The target is an HTH cro/C1-type domain-containing protein from Paenibacillaceae, possibly just one domain of it. Its sequence is: MDKRILTLIGTRVREKRKERGLSQEELGEKAGFHFSYIGGVERSEKNITITNLQKIADALEVEIYELLISDNGYRTRSEKDEIIYIINQRLWTMSIRDLKKVIVFLKEIIGKKD

The site spans a short loop and the helices near it. The binder is an antibody Fv, numbered sequentially along each chain, which starts as: VH: QVQLQESGPGLVKPSETLSLTCTVSGFSVSDGVLHWVRQAPGKGLEWLGVIFQDGGTYYNTPFTSRLTISVDTSKNQFSLKLSSVTAADTAVYYCARSHLGAFDHWGQGTLVTVSS VL: EIVLTQSPDFQSVTPKEKVTITCRASQSVGKSLHWYQQKPDQSPKLLIKHASTLESGIPSRFSGSGSGTDFTLTINSLEAEDAATYYCQQSRKSPRTFGQGTKLEIK

This is the structural model for those sequences.
């Protein structure tokens, strides 16, 4: 039985829950599930519906996609990876107008040495 | 348009079972986190128990042996049964829904008197 | 079990005054603390959720603050319709618990 996505979901739910200092019971209380259900999700024993995953995401105050992707590389990355991550975070907060200025900067100031 | 409405007998004899139904509209009982809360005359609010969206239940400690909360999805209702009642169980009984822990919708409440 | 203790139990207040009601939890509930108003012969009504978030339709004279174990409900410029009993409730852990209530009356 292929459980790759359920294993990822279970790992991500557990990671996000622990980052917030919540027990499985506390997450369950917030998301509207008995703690044994939360435990089953984290152990990849439940074929969780997208609707129930959304409820858990809401309780964790994350977007549902954050429970469907791995960011382990973010936590164990080289210095280059860490710098790129920081830059990307900043870029996401910028307006389109300011992003166009970043493009110009990259092309005209940095890229010209080639 | 979320509404909850309690129904059931207003008078129950000692040692018998108190049985109440909460009829829900505006959402499916299977999508709700549903609670029973009571208030004895002149007293504060007392939480009785919950049925979670996954069907799991949790009953307040004094009631673990006497309380059953169940759901009927075909009627969009959930119910309370409290066995072996005494005069101490006389109260207004509320059904309520929670969202992220807060009780955002309440029924009107129904008074149940335990008396011979 | 998390015990919630409200203060005061009772307060007689004059309209237009500021009222402060406190709720202390026996252990941390984070921000999982909610406030309700109950008028005579009525169901409780949610005022403040998650310590400080005003419920839709509730007048802005109501506010909440706090985290962990110490929480406050404030009514800024009390109105006659605010005469009621107020309860705090925690949702951090089952069993859910309520404070004993604070009754406000108009002088």

At the center of the site lies the target loop G32, F33 and H34, with Y37 nearby. The target's helices offer acidic E25, E26 and E29 on one flank and K55, D58 and A59 on the other. VH covers the loop and reaches K55, while VL meets the glutamates. Binder residues always carry VH or VL here, and all others are the target's. Every structure and outcome is a computed prediction, untested by experiment.

In each round, we compare a variant with the parent sequence, the best design up to that point.

Round 1. Would the VH Q53→T variant be predicted to bind the target less well than the parent sequence?

Result: Yes, far less well, so the parent sequence stays. In CDR-H2, VH Q53 hydrogen-bonds to K55 and the backbone of A31 and G32, and rests against F33 and K55. With threonine, no reliable bound structure emerges. A short side chain that branches close to the backbone may fail to reach across F33 and K55.

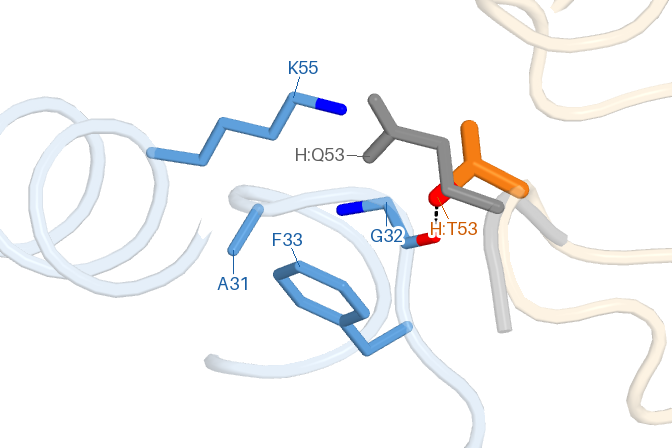
VH Q53→T beside A31, G32, F33 and K55, with the old side chain gray, the new one orange and target residues blue. Dashes in these pictures mark polar contacts in a single prediction; a bond that most other predictions lack is treated as absent in the text.

Round 2. Can you say whether, after VL R92→K, the binder is expected to attach better than before?

Result: No, it is expected to attach less well, and the replacement is dropped. VL R92, in CDR-L3, lies against E26 and forms a salt bridge with it. Lysine keeps the positive charge, but this variant cannot be placed with confidence, so the contacts do not explain the loss.

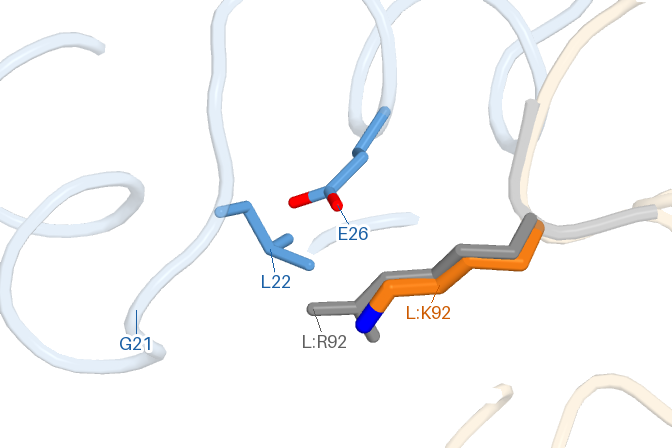
VL R92→K near target G21, L22 and E26.

Round 3. If the binder carried VL R92→W, would its predicted binding get stronger?

Result: No, it would weaken greatly, and we keep the parent sequence. The variant has no dependable position on the target. Tryptophan is bulky and uncharged, so it cannot replace the salt bridge to E26 and is probably a poor partner for this acidic flank.

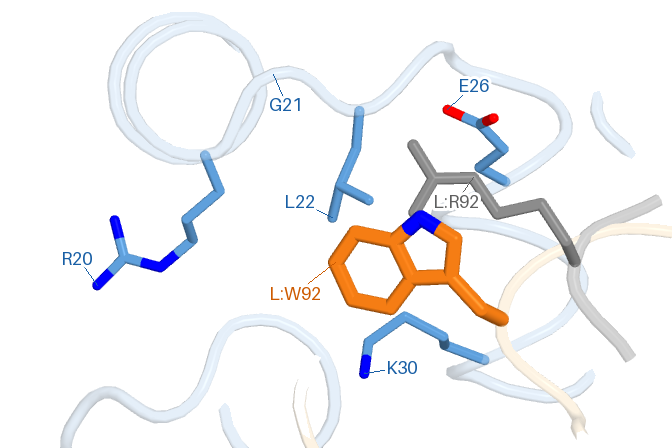
VL R92→W with target R20, L22, E26 and K30.

Round 4. True or false: relative to the parent sequence, VL S94→R would favor modelled binding.

Result: False; it would strongly disfavor it, so serine stays. VL S94, in CDR-L3, hydrogen-bonds to E29 through both backbone and side chain. Arginine beside a glutamate sounds attractive, yet no convincing complex forms. VL R96 already pairs with E29, and another long cation may crowd that arrangement.

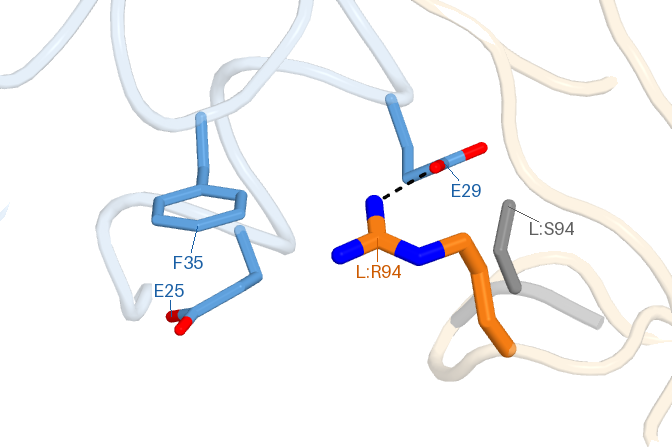
VL S94→R near target E25, E29 and F35.

Round 5. Would a variant with VH D54→L, VH T57→A, VH G101→K and VL R92→H be predicted to bind less well?

Result: Yes, much less well, and none is kept. In CDR-H2, VH D54 sits against F33, H34 and Y37 and hydrogen-bonds to the H34 backbone, which a leucine side chain cannot do. Histidine at VL 92 is mostly neutral, a doubtful partner for E26. VH T57 only grazes H34, as VH G101 does K30. The new contacts are uncertain, and we cannot blame any one replacement.

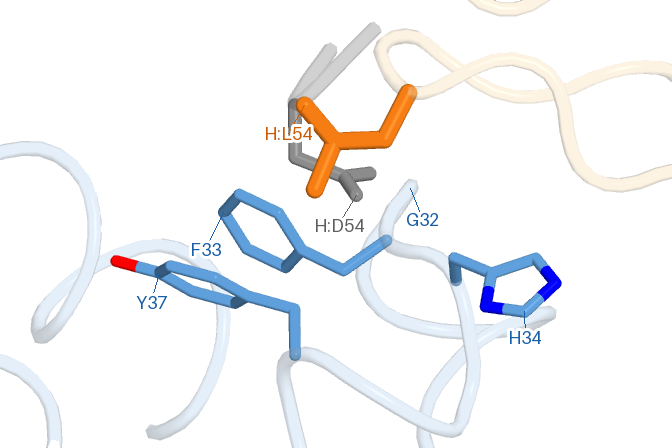
VH D54→L beside target G32, F33, H34 and Y37.

Round 6. After VH D31→S, VH L100→I, VL K93→R and VL S94→Y, would you say the modelled binder attaches better?

Result: No, it attaches far less well in the model, so the set is discarded. In the parent sequence, VH D31 in CDR-H1 forms a salt bridge with K55, VH L100 in CDR-H3 leans on K30 and A59, and VL K93 touches E26. The variant finds no clear docking position. Losing the bridge could matter, as could putting a large ring where VL S94 meets E29, but these effects are not separated.

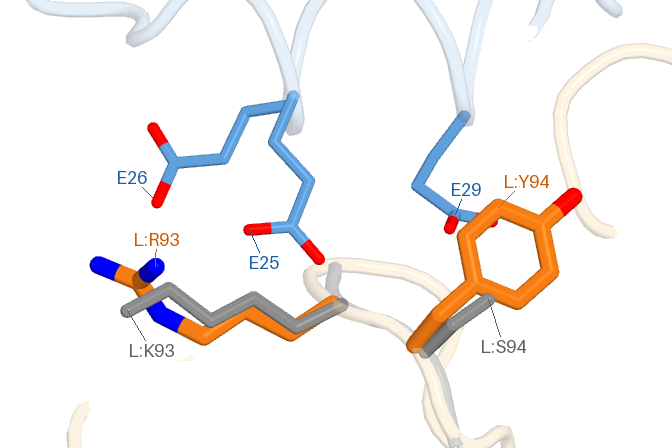
VL S94→Y and VL K93→R, laid onto the parent's pose, with target E25, E26 and E29.

Round 7. If the binder carried VH F52→L, VH Q53→R, VH D54→S and VL S94→K, would computed binding get stronger?

Result: No, it would weaken sharply, and the parent sequence stands. The ring of VH F52 lies across E29, G32, F33 and H34, and with VH Q53 and VH D54 it cradles the target loop. This variant rewrites that whole stretch, may bring a positive charge near K55, and removes the serine that bonds to E29. With no trustworthy structure, any of these remains a possible cause.

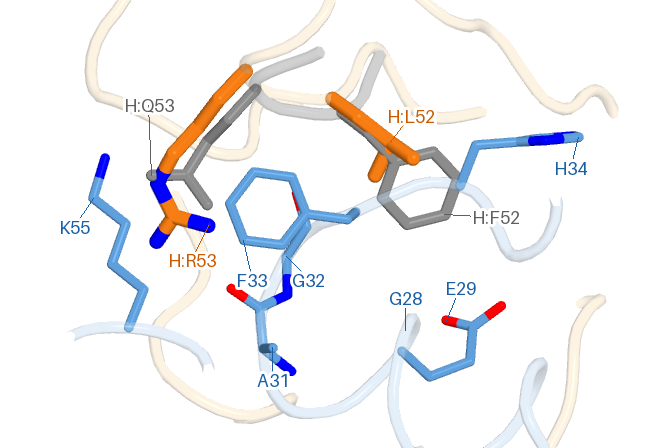
VH Q53→R and VH F52→L, laid onto the parent's pose, with target E29, G32, F33, H34 and K55.

Round 8. True or false: VH D54→Y would favor predicted binding.

Result: False; it would disfavor it heavily, and aspartate remains. We might imagine tyrosine stacking among F33, H34 and Y37, but the model settles on no firm arrangement. A compact acceptor for the H34 backbone hydrogen bond seems to suit this spot better than another ring.

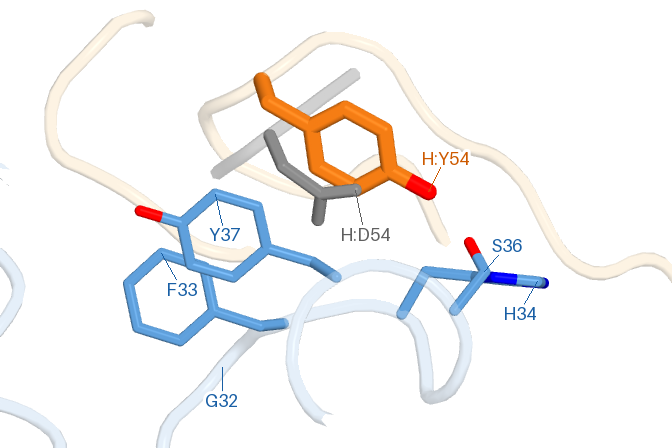
VH D54→Y, laid onto the parent's pose, with target F33, H34, S36 and Y37.

Round 9. Would the VH Q53→W variant be expected to bind less well than the parent sequence?

Result: Yes, by a wide margin, so it is set aside. VH Q53 sits close enough to G32 for their backbones to hydrogen-bond. The variant's placement is unresolved, but a rigid indole may be too large to fit against F33 and K55 at that distance.

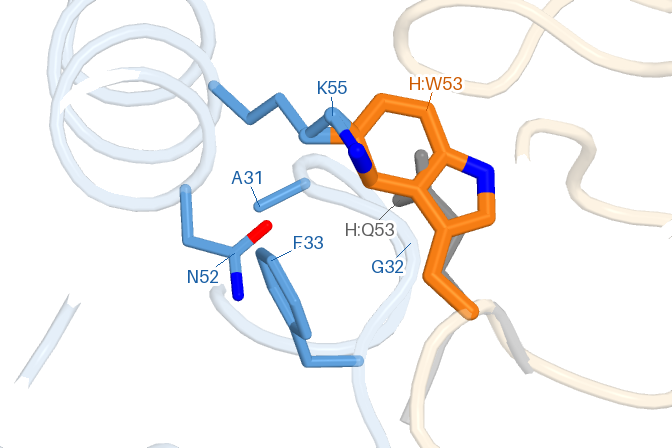
VH Q53→W among target A31, G32, F33, N52 and K55.

Round 10. Can you tell whether VH D31→S, VH T57→Q, VL K93→R and VL R96→S make the modelled binder attach better?

Result: No, predicted attachment is far poorer, and nothing carries forward. The serines remove the charges that pair VH D31 with K55 and VL R96 with E29, while the other replacements alter a faint contact with H34 and packing on E26. Lost salt bridges are a plausible cause, though there is no credible complex to check.

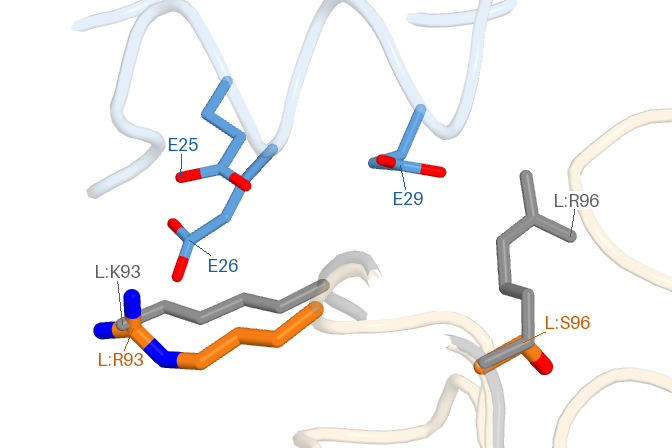
VL K93→R and VL R96→S, laid onto the parent's pose, with target E25, E26 and E29.

Round 11. If the binder carried VH F52→Y, VH H99→R, VL G30→S and VL R92→K, would its predicted binding get stronger?

Result: Yes, it would, and this variant becomes the parent sequence. VH Y52 keeps the ring's contacts with E29, G32, F33 and H34 and adds a hydrogen bond to E29. VL K92 preserves the packing and salt bridge at E26. Neither VH 99 nor VL 30 touches the target consistently, before or after.

The new hydroxyl is a tempting explanation, but it is not tested alone. Notice that VL R92→K, unfavorable by itself in round 2, comes along here: belonging to a successful set does not show that a replacement helps.

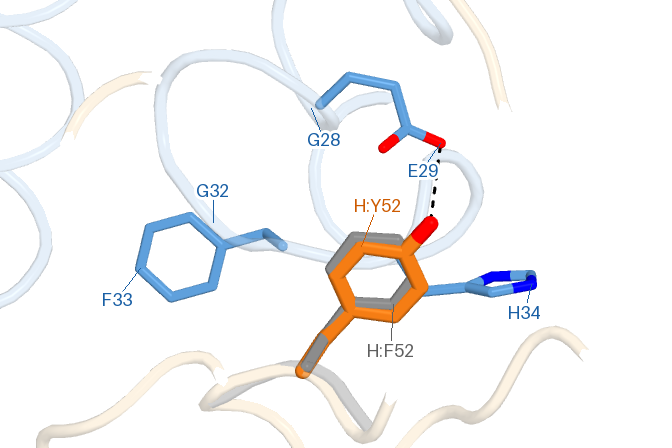
VH F52→Y with target G28, E29, G32, F33 and H34.

Round 12. True or false: relative to the new parent sequence, VL R96→Y would favor computed binding.

Result: False; it would greatly disfavor it, so arginine is retained. VL R96, in CDR-L3, forms a salt bridge with E29, whereas the tyrosine variant has no well-defined binding position. This single replacement suggests that a neutral hydrogen-bond donor cannot stand in for the charge.

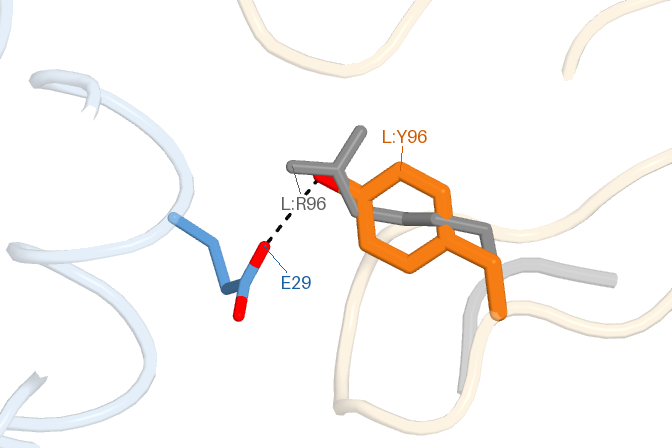
VL R96→Y beside target E29.

Round 13. Would a variant with VH Y52→F, VH Q53→N, VL K92→R and VL K93→R be predicted to bind less well?

Result: Yes, far less well, and the parent sequence holds. Each change looks conservative, yet together they leave the complex uncertain. VH 52 loses its hydrogen bond to E29, and VH 53 has less reach toward F33 and K55. VL 92 returns to an earlier partner for E26, and VL K93 only brushes E25, E26 and E29 to begin with. The shorter VH 53 echoes round 1, although we cannot single it out.

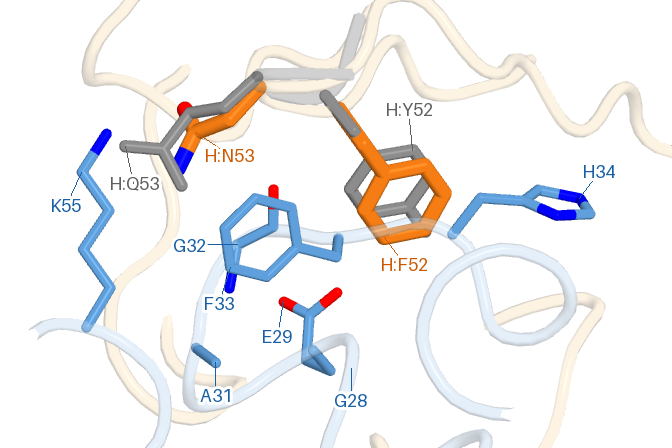
VH Y52→F and VH Q53→N with target E29, A31, G32, F33, H34 and K55.

Round 14. After VH Q53→L, would you say the binder is expected to attach better than before?

Result: Yes, predicted attachment improves, and leucine joins the parent sequence. The hydrogen bonds to A31 and K55 disappear, but the backbone-to-backbone bond with G32 survives, and VH L53 nestles against G32, F33 and K55. Glutamine's polar tip is evidently dispensable. Leucine probably offers a suitably sized nonpolar surface to the F33 ring and the hydrocarbon stem of K55.

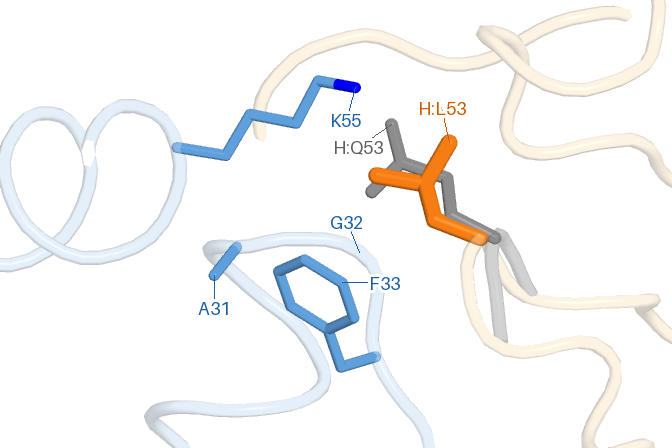
VH Q53→L beside target A31, G32, F33 and K55.

Round 15. If the binder carried VH L53→H, would its modelled binding get stronger?

Result: No, it would weaken instead, so leucine stays. Histidine makes the same backbone bond to G32 and also touches G32, F33 and K55, so the contacts alone do not explain the difference. Perhaps a flat, polar ring matches this surface less well.

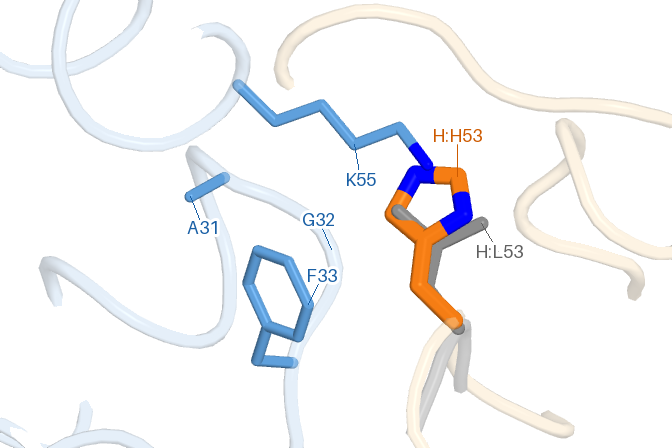
VH L53→H beside target A31, G32, F33 and K55.

Round 16. True or false: VH Y58→H would favor predicted binding.

Result: True, and the replacement is kept. Neither tyrosine nor histidine at this CDR-H2 position makes lasting contact with the target. The effect may be indirect, but the contacts leave it unexplained.

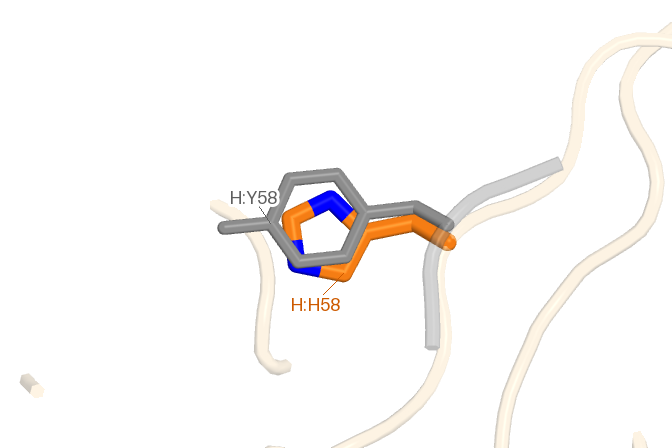
VH Y58→H, with no target residue close enough to be drawn.

The best design overall comes from round 16 and is predicted to bind far better than the start, with a confidently modelled interface. It carries VH F52→Y, VH Q53→L, VH Y58→H, VH H99→R, VL G30→S and VL R92→K, and reads: VH: QVQLQESGPGLVKPSETLSLTCTVSGFSVSDGVLHWVRQAPGKGLEWLGVIYLDGGTHYNTPFTSRLTISVDTSKNQFSLKLSSVTAADTAVYYCARSRLGAFDHWGQGTLVTVSS VL: EIVLTQSPDFQSVTPKEKVTITCRASQSVSKSLHWYQQKPDQSPKLLIKHASTLESGIPSRFSGSGSGTDFTLTINSLEAEDAATYYCQQSKKSPRTFGQGTKLEIK

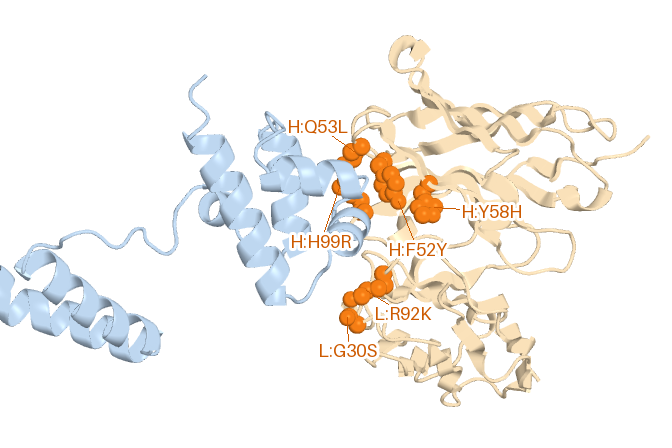
The whole final complex, with the target pale blue, the binder pale orange and side chains that differ from the start as orange spheres.

So what does this target want? At its loop, the predictions favor a close-fitting CDR-H2: an aromatic ring at VH 52 that can also hydrogen-bond to E29, a medium-sized nonpolar side chain at VH 53 against F33 and K55, and aspartate at VH 54 for the H34 backbone. VH V33 adds packing on G32, and VH L100 on K30, D58 and A59, though neither is varied alone.

On the acidic flank, they favor a positive charge at VL 92 for E26, with a small serine at VL 94 and arginine at VL 96 for E29. They disfavor short or very bulky residues at VH 53, large side chains at VH 54 or VL 94, and aromatic rings in place of the VL salt bridges.